Editing a minibinder against a NADAR domain protein

The target is a NADAR domain-containing protein from Bacillales, possibly one domain of a longer chain. Its binding site spans several helices, exposed strands and neighbouring loops.

Target sequence: MAPGFPIFIGDIKIRTSEALYQACRFPHLPDVQRAIIREASPMTAKMKSKPHCRHSRADWDDVRIKIMRWCLRIKLFQNWTTFAVELERTEDFPIVEESHKDSFWGAIPDEDNHLYGTNALGRLLMELREEARNIHEESVVINTPNLEQFLLFGEPIPRITCRLKQQPSVVKSKSEKSDIEQIFLFEE

Starting binder, 65 residues: MTRRRARFVPTEPSEEEVRRRNRALLAPLRADDRGLAEVLEENPIRIGAAAVRVPAGFFGFSLDD

This is the structural model for those sequences.
Amino acid sequence: MAPGFPIFIGDIKIRTSEALYQACRFPHLPDVQRAIIREASPMTAKMKSKPHCRHSRADWDDVRIKIMRWCLRIKLFQNWTTFAVELERTEDFPIVEESHKDSFWGAIPDEDNHLYGTNALGRLLMELREEARNIHEESVVINTPNLEQFLLFGEPIPRITCRLKQQPSVVKSKSEKSDIEQIFLFEE
Amino acid sequence: MTRRRARFVPTEPSEEEVRRRNRALLAPLRADDRGLAEVLEENPIRIGAAAVRVPAGFFGFSLDD
């Protein structure tokens, strides 16, 4: 389930947006960032981050949502023809990510098989879905968050320019598209 | 465990109810940097229908801790 949505910061290829998100905890620890960025999956990137969490930037809890928003924008605009399609499949419905333990980023099932939680990731994805629908330009500039020490491998992270029409297209058949639209099920 | 199936597509809410819910979910994101997490936590959701439910990791993030 690790979607192929790589991202780039300058010439640095990052295989998952989770790795970028987790690396942003440690602007002052380039070697920890390198260990996280090397990971090919969201789970292993998070596992590499966990032993160092006590050394996260001091304002992490204040800025992590802003950083997640920034990571999601990079993911979308650098993977426009693929990730935007996944977002559009959610139509106008609220997006809720089911979790077993995390009710902040997602929501947890309760006794009535409802999902309860803050669902911050789902809300950011809904925000991103709206941004995607309002983009009419051929390129987008992604400014960095207004944060102190916003570094990757010791260097300031630059603004990112994405050219939306120049990115590779995902080739999908009509039958596969129809099947994908019908795979969303709610289990009780 | 069938909860790991793909997203749920709700079948019955009115378009107006969907728009109202979406506005309510998105409004807290407009708060300034400080306090955003607290504003979101004070406005949790509880949803069983009329939502797309995705498993953890579907959009590329690991949520469990």

All structures and binding outcomes here are computed, and none has been measured. Each mutant is made from, and compared with, the best design so far, called the parent sequence. Edits are always in the binder.

1. Binder loop residue F58 only grazes target M1, E86 and E97. Does F58Y make the predicted association less stable? No, it becomes more stable in the model. Y58 hydrogen-bonds to target E86, so the added hydroxyl probably gives a loosely placed ring a polar anchor. This mutant becomes the parent sequence.

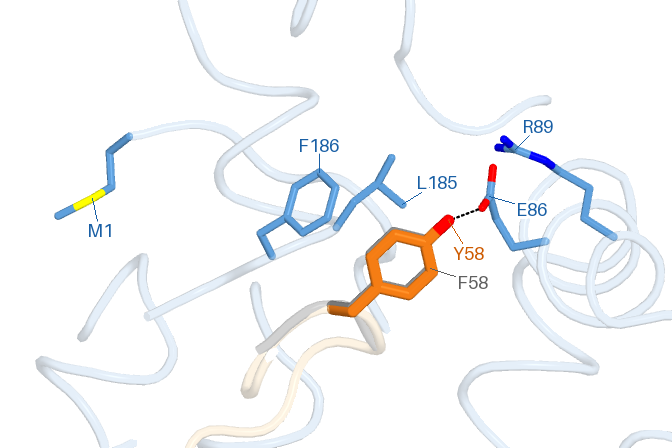
F58Y near target M1, E86 and R89, with the old side chain gray, the new one orange and target residues blue. Here and below, any dashes link polar atoms that lie close in one sampled model; the text goes by what most predictions agree on, which may be fewer bonds.

2. In the binder's tail, G57 brushes target E97, Y58 bonds to target E86, and L63 rests on target W105. Is G57D/Y58F/L63P worth pursuing? No, it is predicted to bind worse. P63 reaches target Y21 and R25, but D57 finds no steady partner and the E86 bond disappears. The binder shifts, losing backbone bonds to target E98 and K75. These losses plausibly outweigh the gains, though no edit can be singled out.

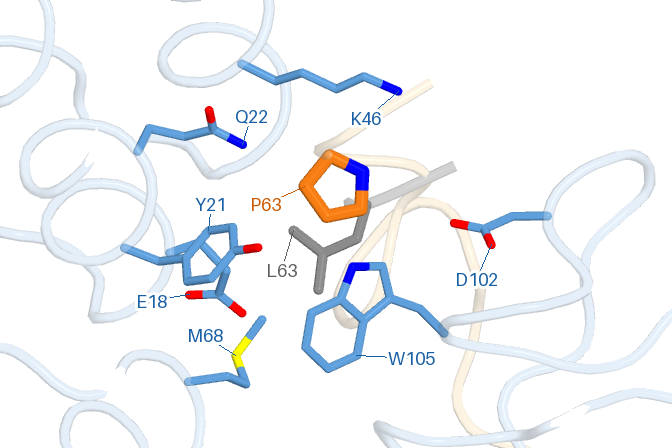
L63P near target Y21, D102 and W105.

3. Binder R21 lies against target P94, binder E41 against target F104, and binder F61 among target S17, E18, M68, L72 and L121. Would you agree that R21K/E41M/F61L should outdo the parent sequence? The prediction disagrees: binding is far worse, and the binder cannot be placed reliably. Leucine may underfill the largely hydrophobic pocket around F61, but the other edits could also be responsible.

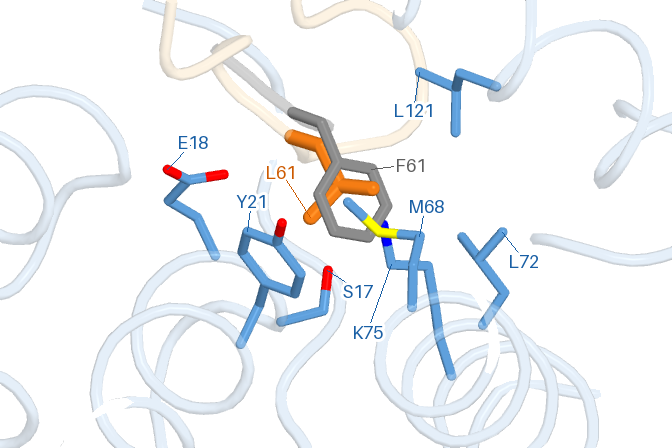
F61L among target S17, E18, M68, L72 and L121.

4. N22, on the binder's first helix, hydrogen-bonds to the backbone of target D92 and touches target M126. Does N22R make the binder stick better? No, predicted binding is far worse, with no dependable bound arrangement. Asparagine's short amide probably suits a close approach to the target backbone that a long, charged arginine cannot reproduce.

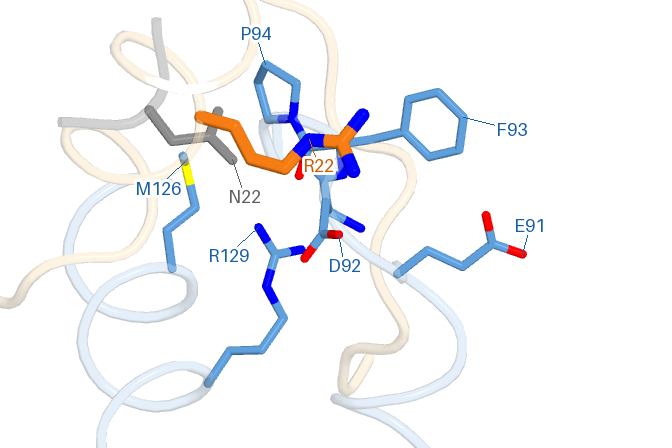
N22R laid onto the earlier design's pose, near target D92, P94 and M126.

5. R46, on the binder's first strand, forms salt bridges with target D110 and D112 and lies along H114 and Y116. Binder R21 and L63 touch target P94 and W105, respectively. Does R21K/R46K/L63M improve binding? No, it makes modelled binding far worse and leaves the placement uncertain. Lysine keeps the charge but lacks arginine's flat hydrogen-bonding group, which may matter, although L63M cannot be excluded.

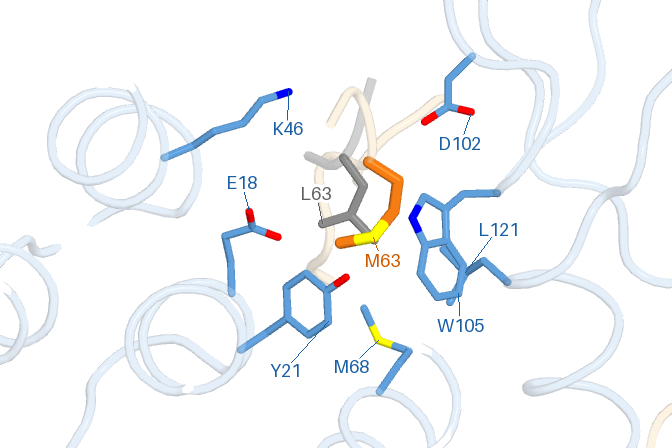
L63M near target Y21, M68 and W105.

6. L29, on the binder's first helix, nestles against target R123, L124 and E127. Does L29F make the association less stable? Yes, it is predicted to be far less stable, and no convincing complex emerges. The space against this target helix probably accommodates leucine better than a broad, rigid ring.

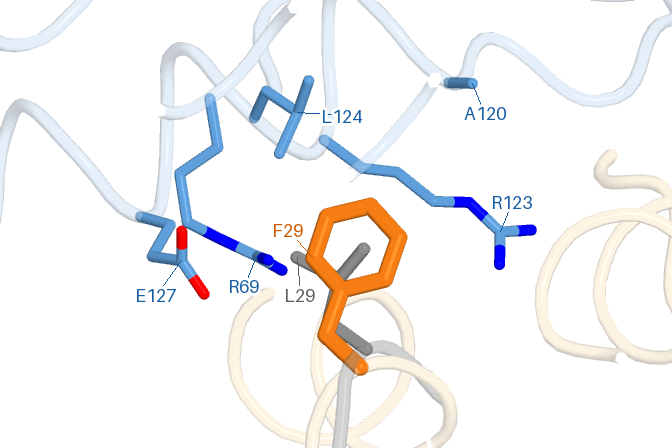
L29F beside target R123, L124 and E127.

7. L40, on the binder's second helix, leans on target R123, while binder R46 pairs with target D110 and D112. Is L40T/R46K worth pursuing? No, computed binding is far worse, and the new contacts cannot be trusted. Threonine may be too short and polar to cover the stem of R123. R46K again accompanies a large drop, which makes it suspect without isolating its effect.

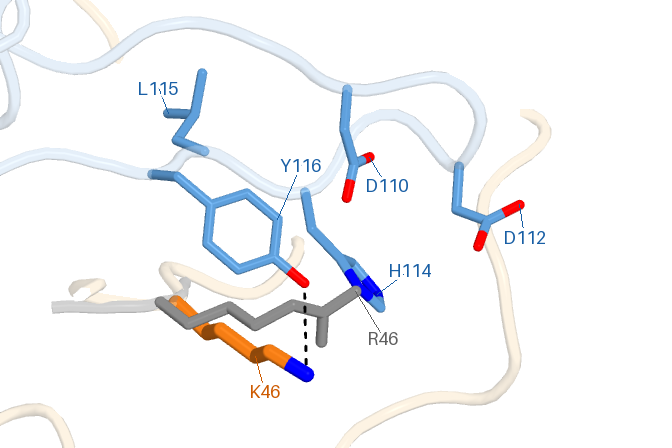
R46K near target D110, D112, H114 and Y116.

8. V52, on the binder's second strand, touches target T90 and F93 and pairs with the backbone of P94 and V96. Binder S62 touches target P42 and bonds through its backbone to target E18 and K46. Would you agree that V52A/S62D is the better binder? The model agrees, predicting better binding. A52 gives up F93 but keeps the strand pairing, and D62 adds a salt bridge to K46. That charge pair is a likely contributor, though the edits are not separated. Both enter the parent sequence.

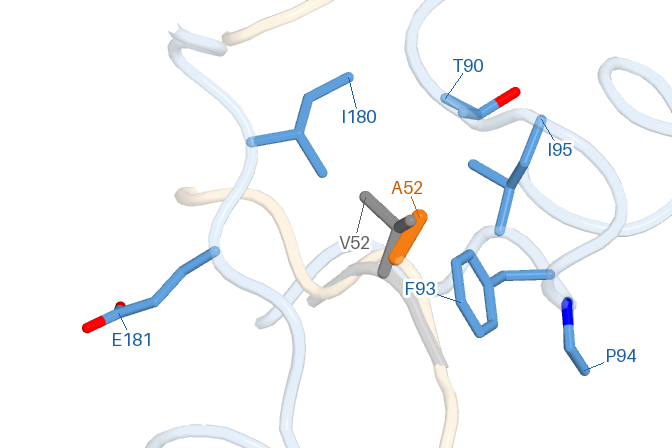
V52A near target T90, F93, P94 and I95.

9. Binder F8 has no steady partner, L25 on the first helix sits against target P94 and M126, and binder P55 skims target E97 and E98. Does F8K/L25F/P55S make the binder stick better? No, predicted binding stays roughly where it was. K8 remains unengaged and F25 keeps leucine's contacts. S55 bonds to target V96, E97 and E98, while binder A52 loses its backbone pairing, so gains and losses may cancel. The parent sequence is unchanged.

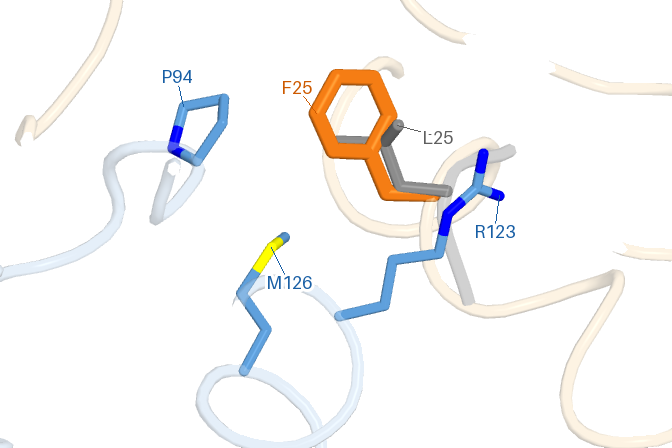
L25F beside target P94, R123 and M126.

10. Binder loop residue E12 makes no lasting contact, whereas L26 on the first helix meets target M126 and E127. Does E12R/L26F improve binding? No, the prediction is far worse, with no settled position for the binder. An aromatic ring may crowd the helix contact, as suggested for L29F, but the charge reversal could also contribute.

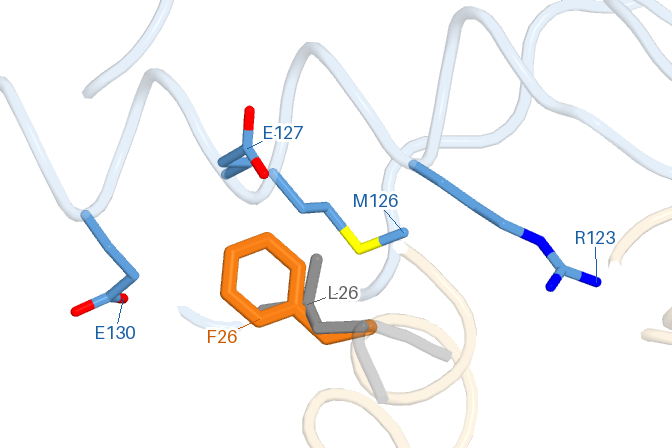
L26F near target R123, M126, E127 and E130.

11. N43, in the loop before the binder's first strand, hydrogen-bonds through its backbone to target R123. Does N43W make the association less stable? Yes, the modelled association is far less stable and its geometry uncertain. A backbone contact alone does not explain this. Asparagine may support a turn that bulky tryptophan disfavors.

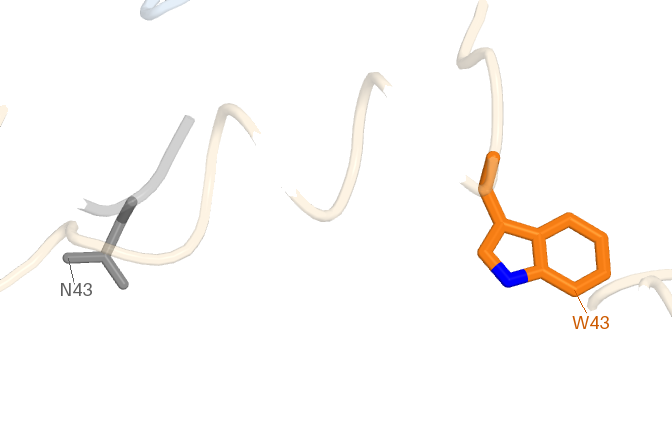
N43W laid onto the earlier design's pose, with no target residue close enough to be drawn.

12. Binder N22 bonds to target D92, binder A51 lightly touches a patch including target P94 and V96, and binder D62 pairs with target K46. Is N22R/A51M/D62S worth pursuing? No, it is expected to bind far worse, and no reliable complex forms in the model. N22R, already damaging alone, could account for this. D62S also removes the charge that pairs with K46, while the effect of A51M cannot be read here.

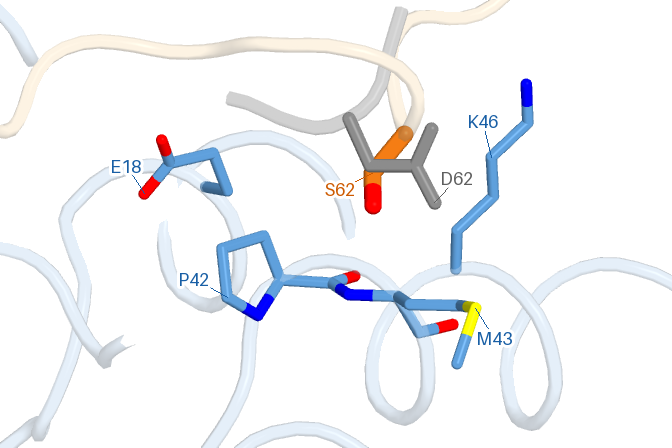
D62S near target E18, P42, M43 and K46.

13. Binder L25 contacts target P94 and M126, binder R34 has no steady partner, and E41 on the second helix rests on target F104. Would you agree that L25F/R34A/E41R beats the parent sequence? The prediction agrees: it binds better. F25 and R41 keep those contacts, though R41 approaches the like charge of target R64, and A34 grazes target D62. The binder shifts, bringing its L40 onto target A120 and bonding its A49 to target N113, while its R46 loses the bridge to target D112. These mixed changes offer no clear cause. All three edits are carried forward.

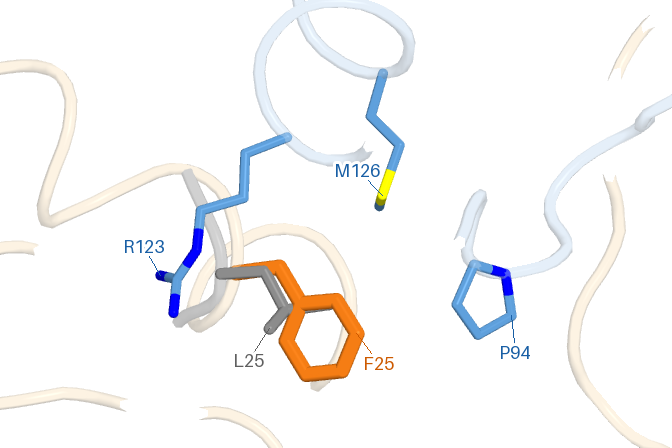
L25F with target P94, R123 and M126.

14. Binder F25 now covers target P94 and M126. Does F25D make the binder stick better? No, computed binding is far worse. D25 retains a backbone bond to target R123 but loses the side-chain packing. This nonpolar patch appears to accept leucine or phenylalanine, whereas a short carboxylate covers little of it and is costly to remove from water.

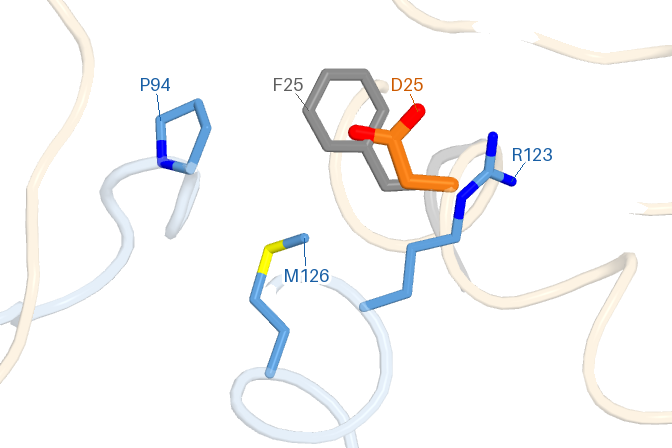
F25D beside target P94, R123 and M126.

15. In the binder's loops, F8 and G35 lack steady contacts, and A51 just reaches target F93 and P94. Does F8K/G35N/A51M improve binding? Yes, predicted binding improves. The binder shifts, with N35 hydrogen-bonding to target D61 and D62 and M51 settling against target V96 and L115. K8 stays free. An amide beside acidic groups and a longer nonpolar chain on a hydrophobic patch could both help, though their shares are unknown. This mutant becomes the parent sequence.

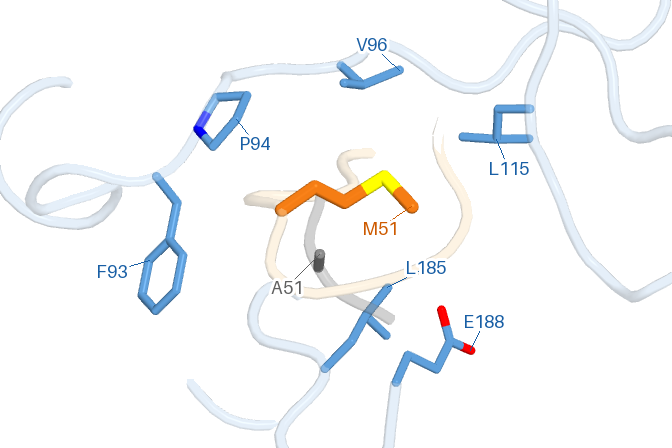
A51M near target F93, P94, V96 and L115.

16. On the binder's first helix, V18 brushes target D92 and N22 bonds to that residue's backbone. Binder A49 has no lasting contact. Does V18I/N22R/A49I make the association less stable? Yes, it is far less stable in the prediction, with no trustworthy placement. Losing the N22 amide is again a sufficient explanation, so little can be inferred about either isoleucine.

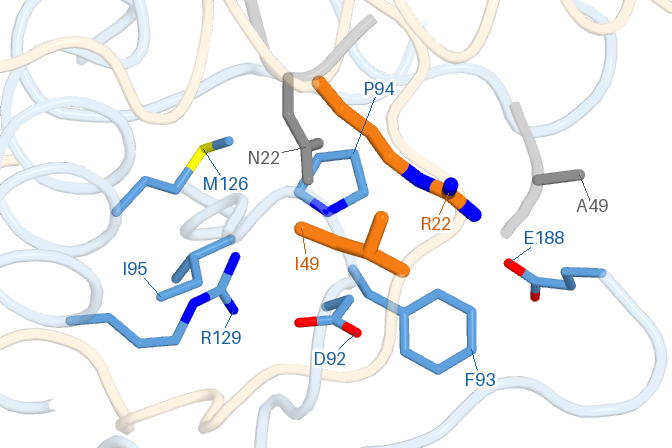
N22R and A49I laid onto the earlier design's pose, with target D92, P94, M126 and E188.

17. Binder I45 pairs with the backbone of target G117 and touches N119. Binder G48 skims target N113, H114 and E188, and binder A6 is unengaged. Is A6L/I45V/G48P worth pursuing? No, modelled binding is worse. L6 stays free, V45 keeps the pairing but loses N119, and P48 meets H114. The binder shifts, and its M51 and A52 lose contacts with target V96, T90 and P94. A shorter side chain or a stiffer loop may be responsible.

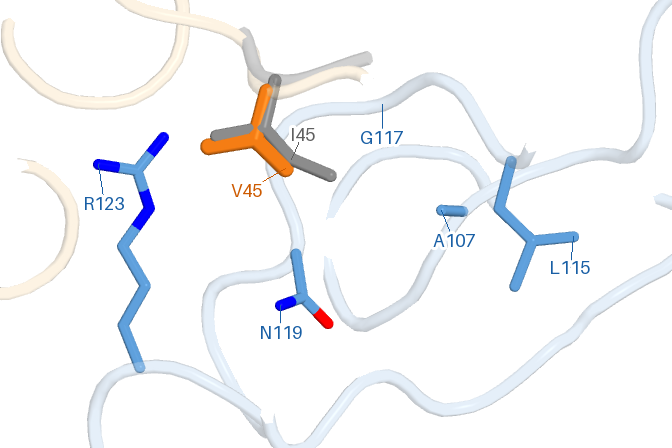
I45V near target L115, G117 and N119.

18. Binder L29 lies against target R123, L124 and E127, binder A52 against target T90 and I95, and binder F61 in the pocket lined by target M68, L72 and L121. Would you agree that L29I/A52H/F61K is the better binder? The model disagrees, predicting far worse binding and no definite arrangement. Burying lysine's charge is a plausible cause, but histidine's bulk or isoleucine's branching may also interfere.

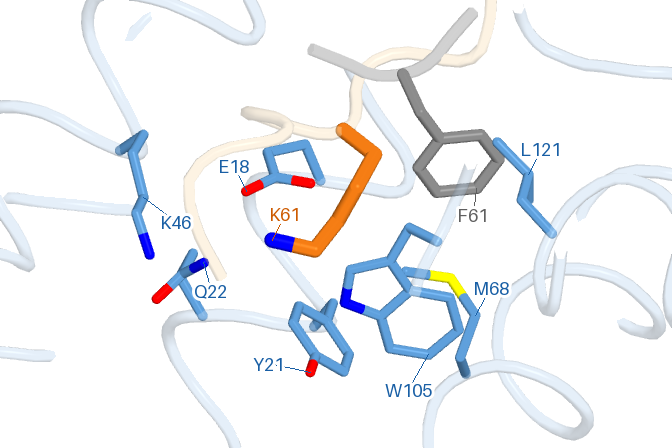
F61K near target E18, Y21, M68 and L121.

The best design overall is mutant 15, which carries F8K/L25F/R34A/G35N/E41R/A51M/V52A/F58Y/S62D. It is predicted to bind far better than the start, with a confidently modelled interface.

Final binder: MTRRRARKVPTEPSEEEVRRRNRAFLAPLRADDANLAEVLRENPIRIGAAMARVPAGYFGFDLDD

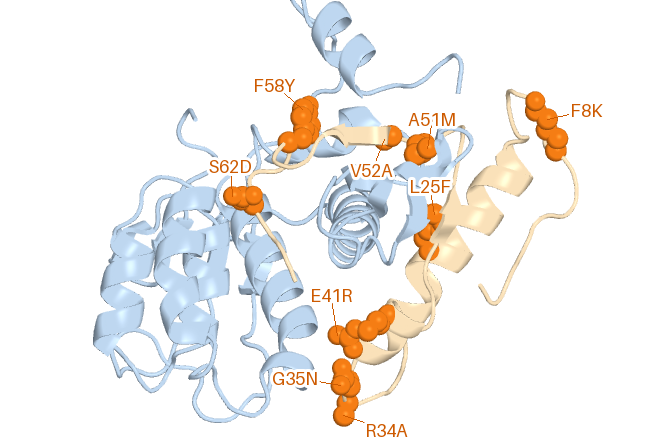
The whole final complex, with the target pale blue, the binder pale orange and side chains that differ from the start as orange spheres.

The predictions favor a first helix with a short amide at 22 for the target D92 backbone, leucine or phenylalanine at 25 over target P94 and M126, and leucines at 26 and 29 along the target helix around E127. They favor binder strands paired with target L115, G117 and the stretch from P94 to E98, with binder R46 facing target D110. In the tail, they favor tyrosine at 58 for target E86 and phenylalanine at 61 in the hydrophobic pocket.

The best design also offers an amide at 35 to target D61 and D62, methionine at 51 to target V96 and L115, a small residue at 52, and an acid at 62 to target K46. Support for these, as for positions 26, 46 and 61, comes from combined edits.

The clearest things to avoid, each predicted to be very damaging alone, are arginine at 22, aspartate at 25, phenylalanine at 29 and tryptophan at 43. More tentatively, the predictions discourage shrinking binder L40, enlarging L26, or replacing R46 or F61, even with similar side chains.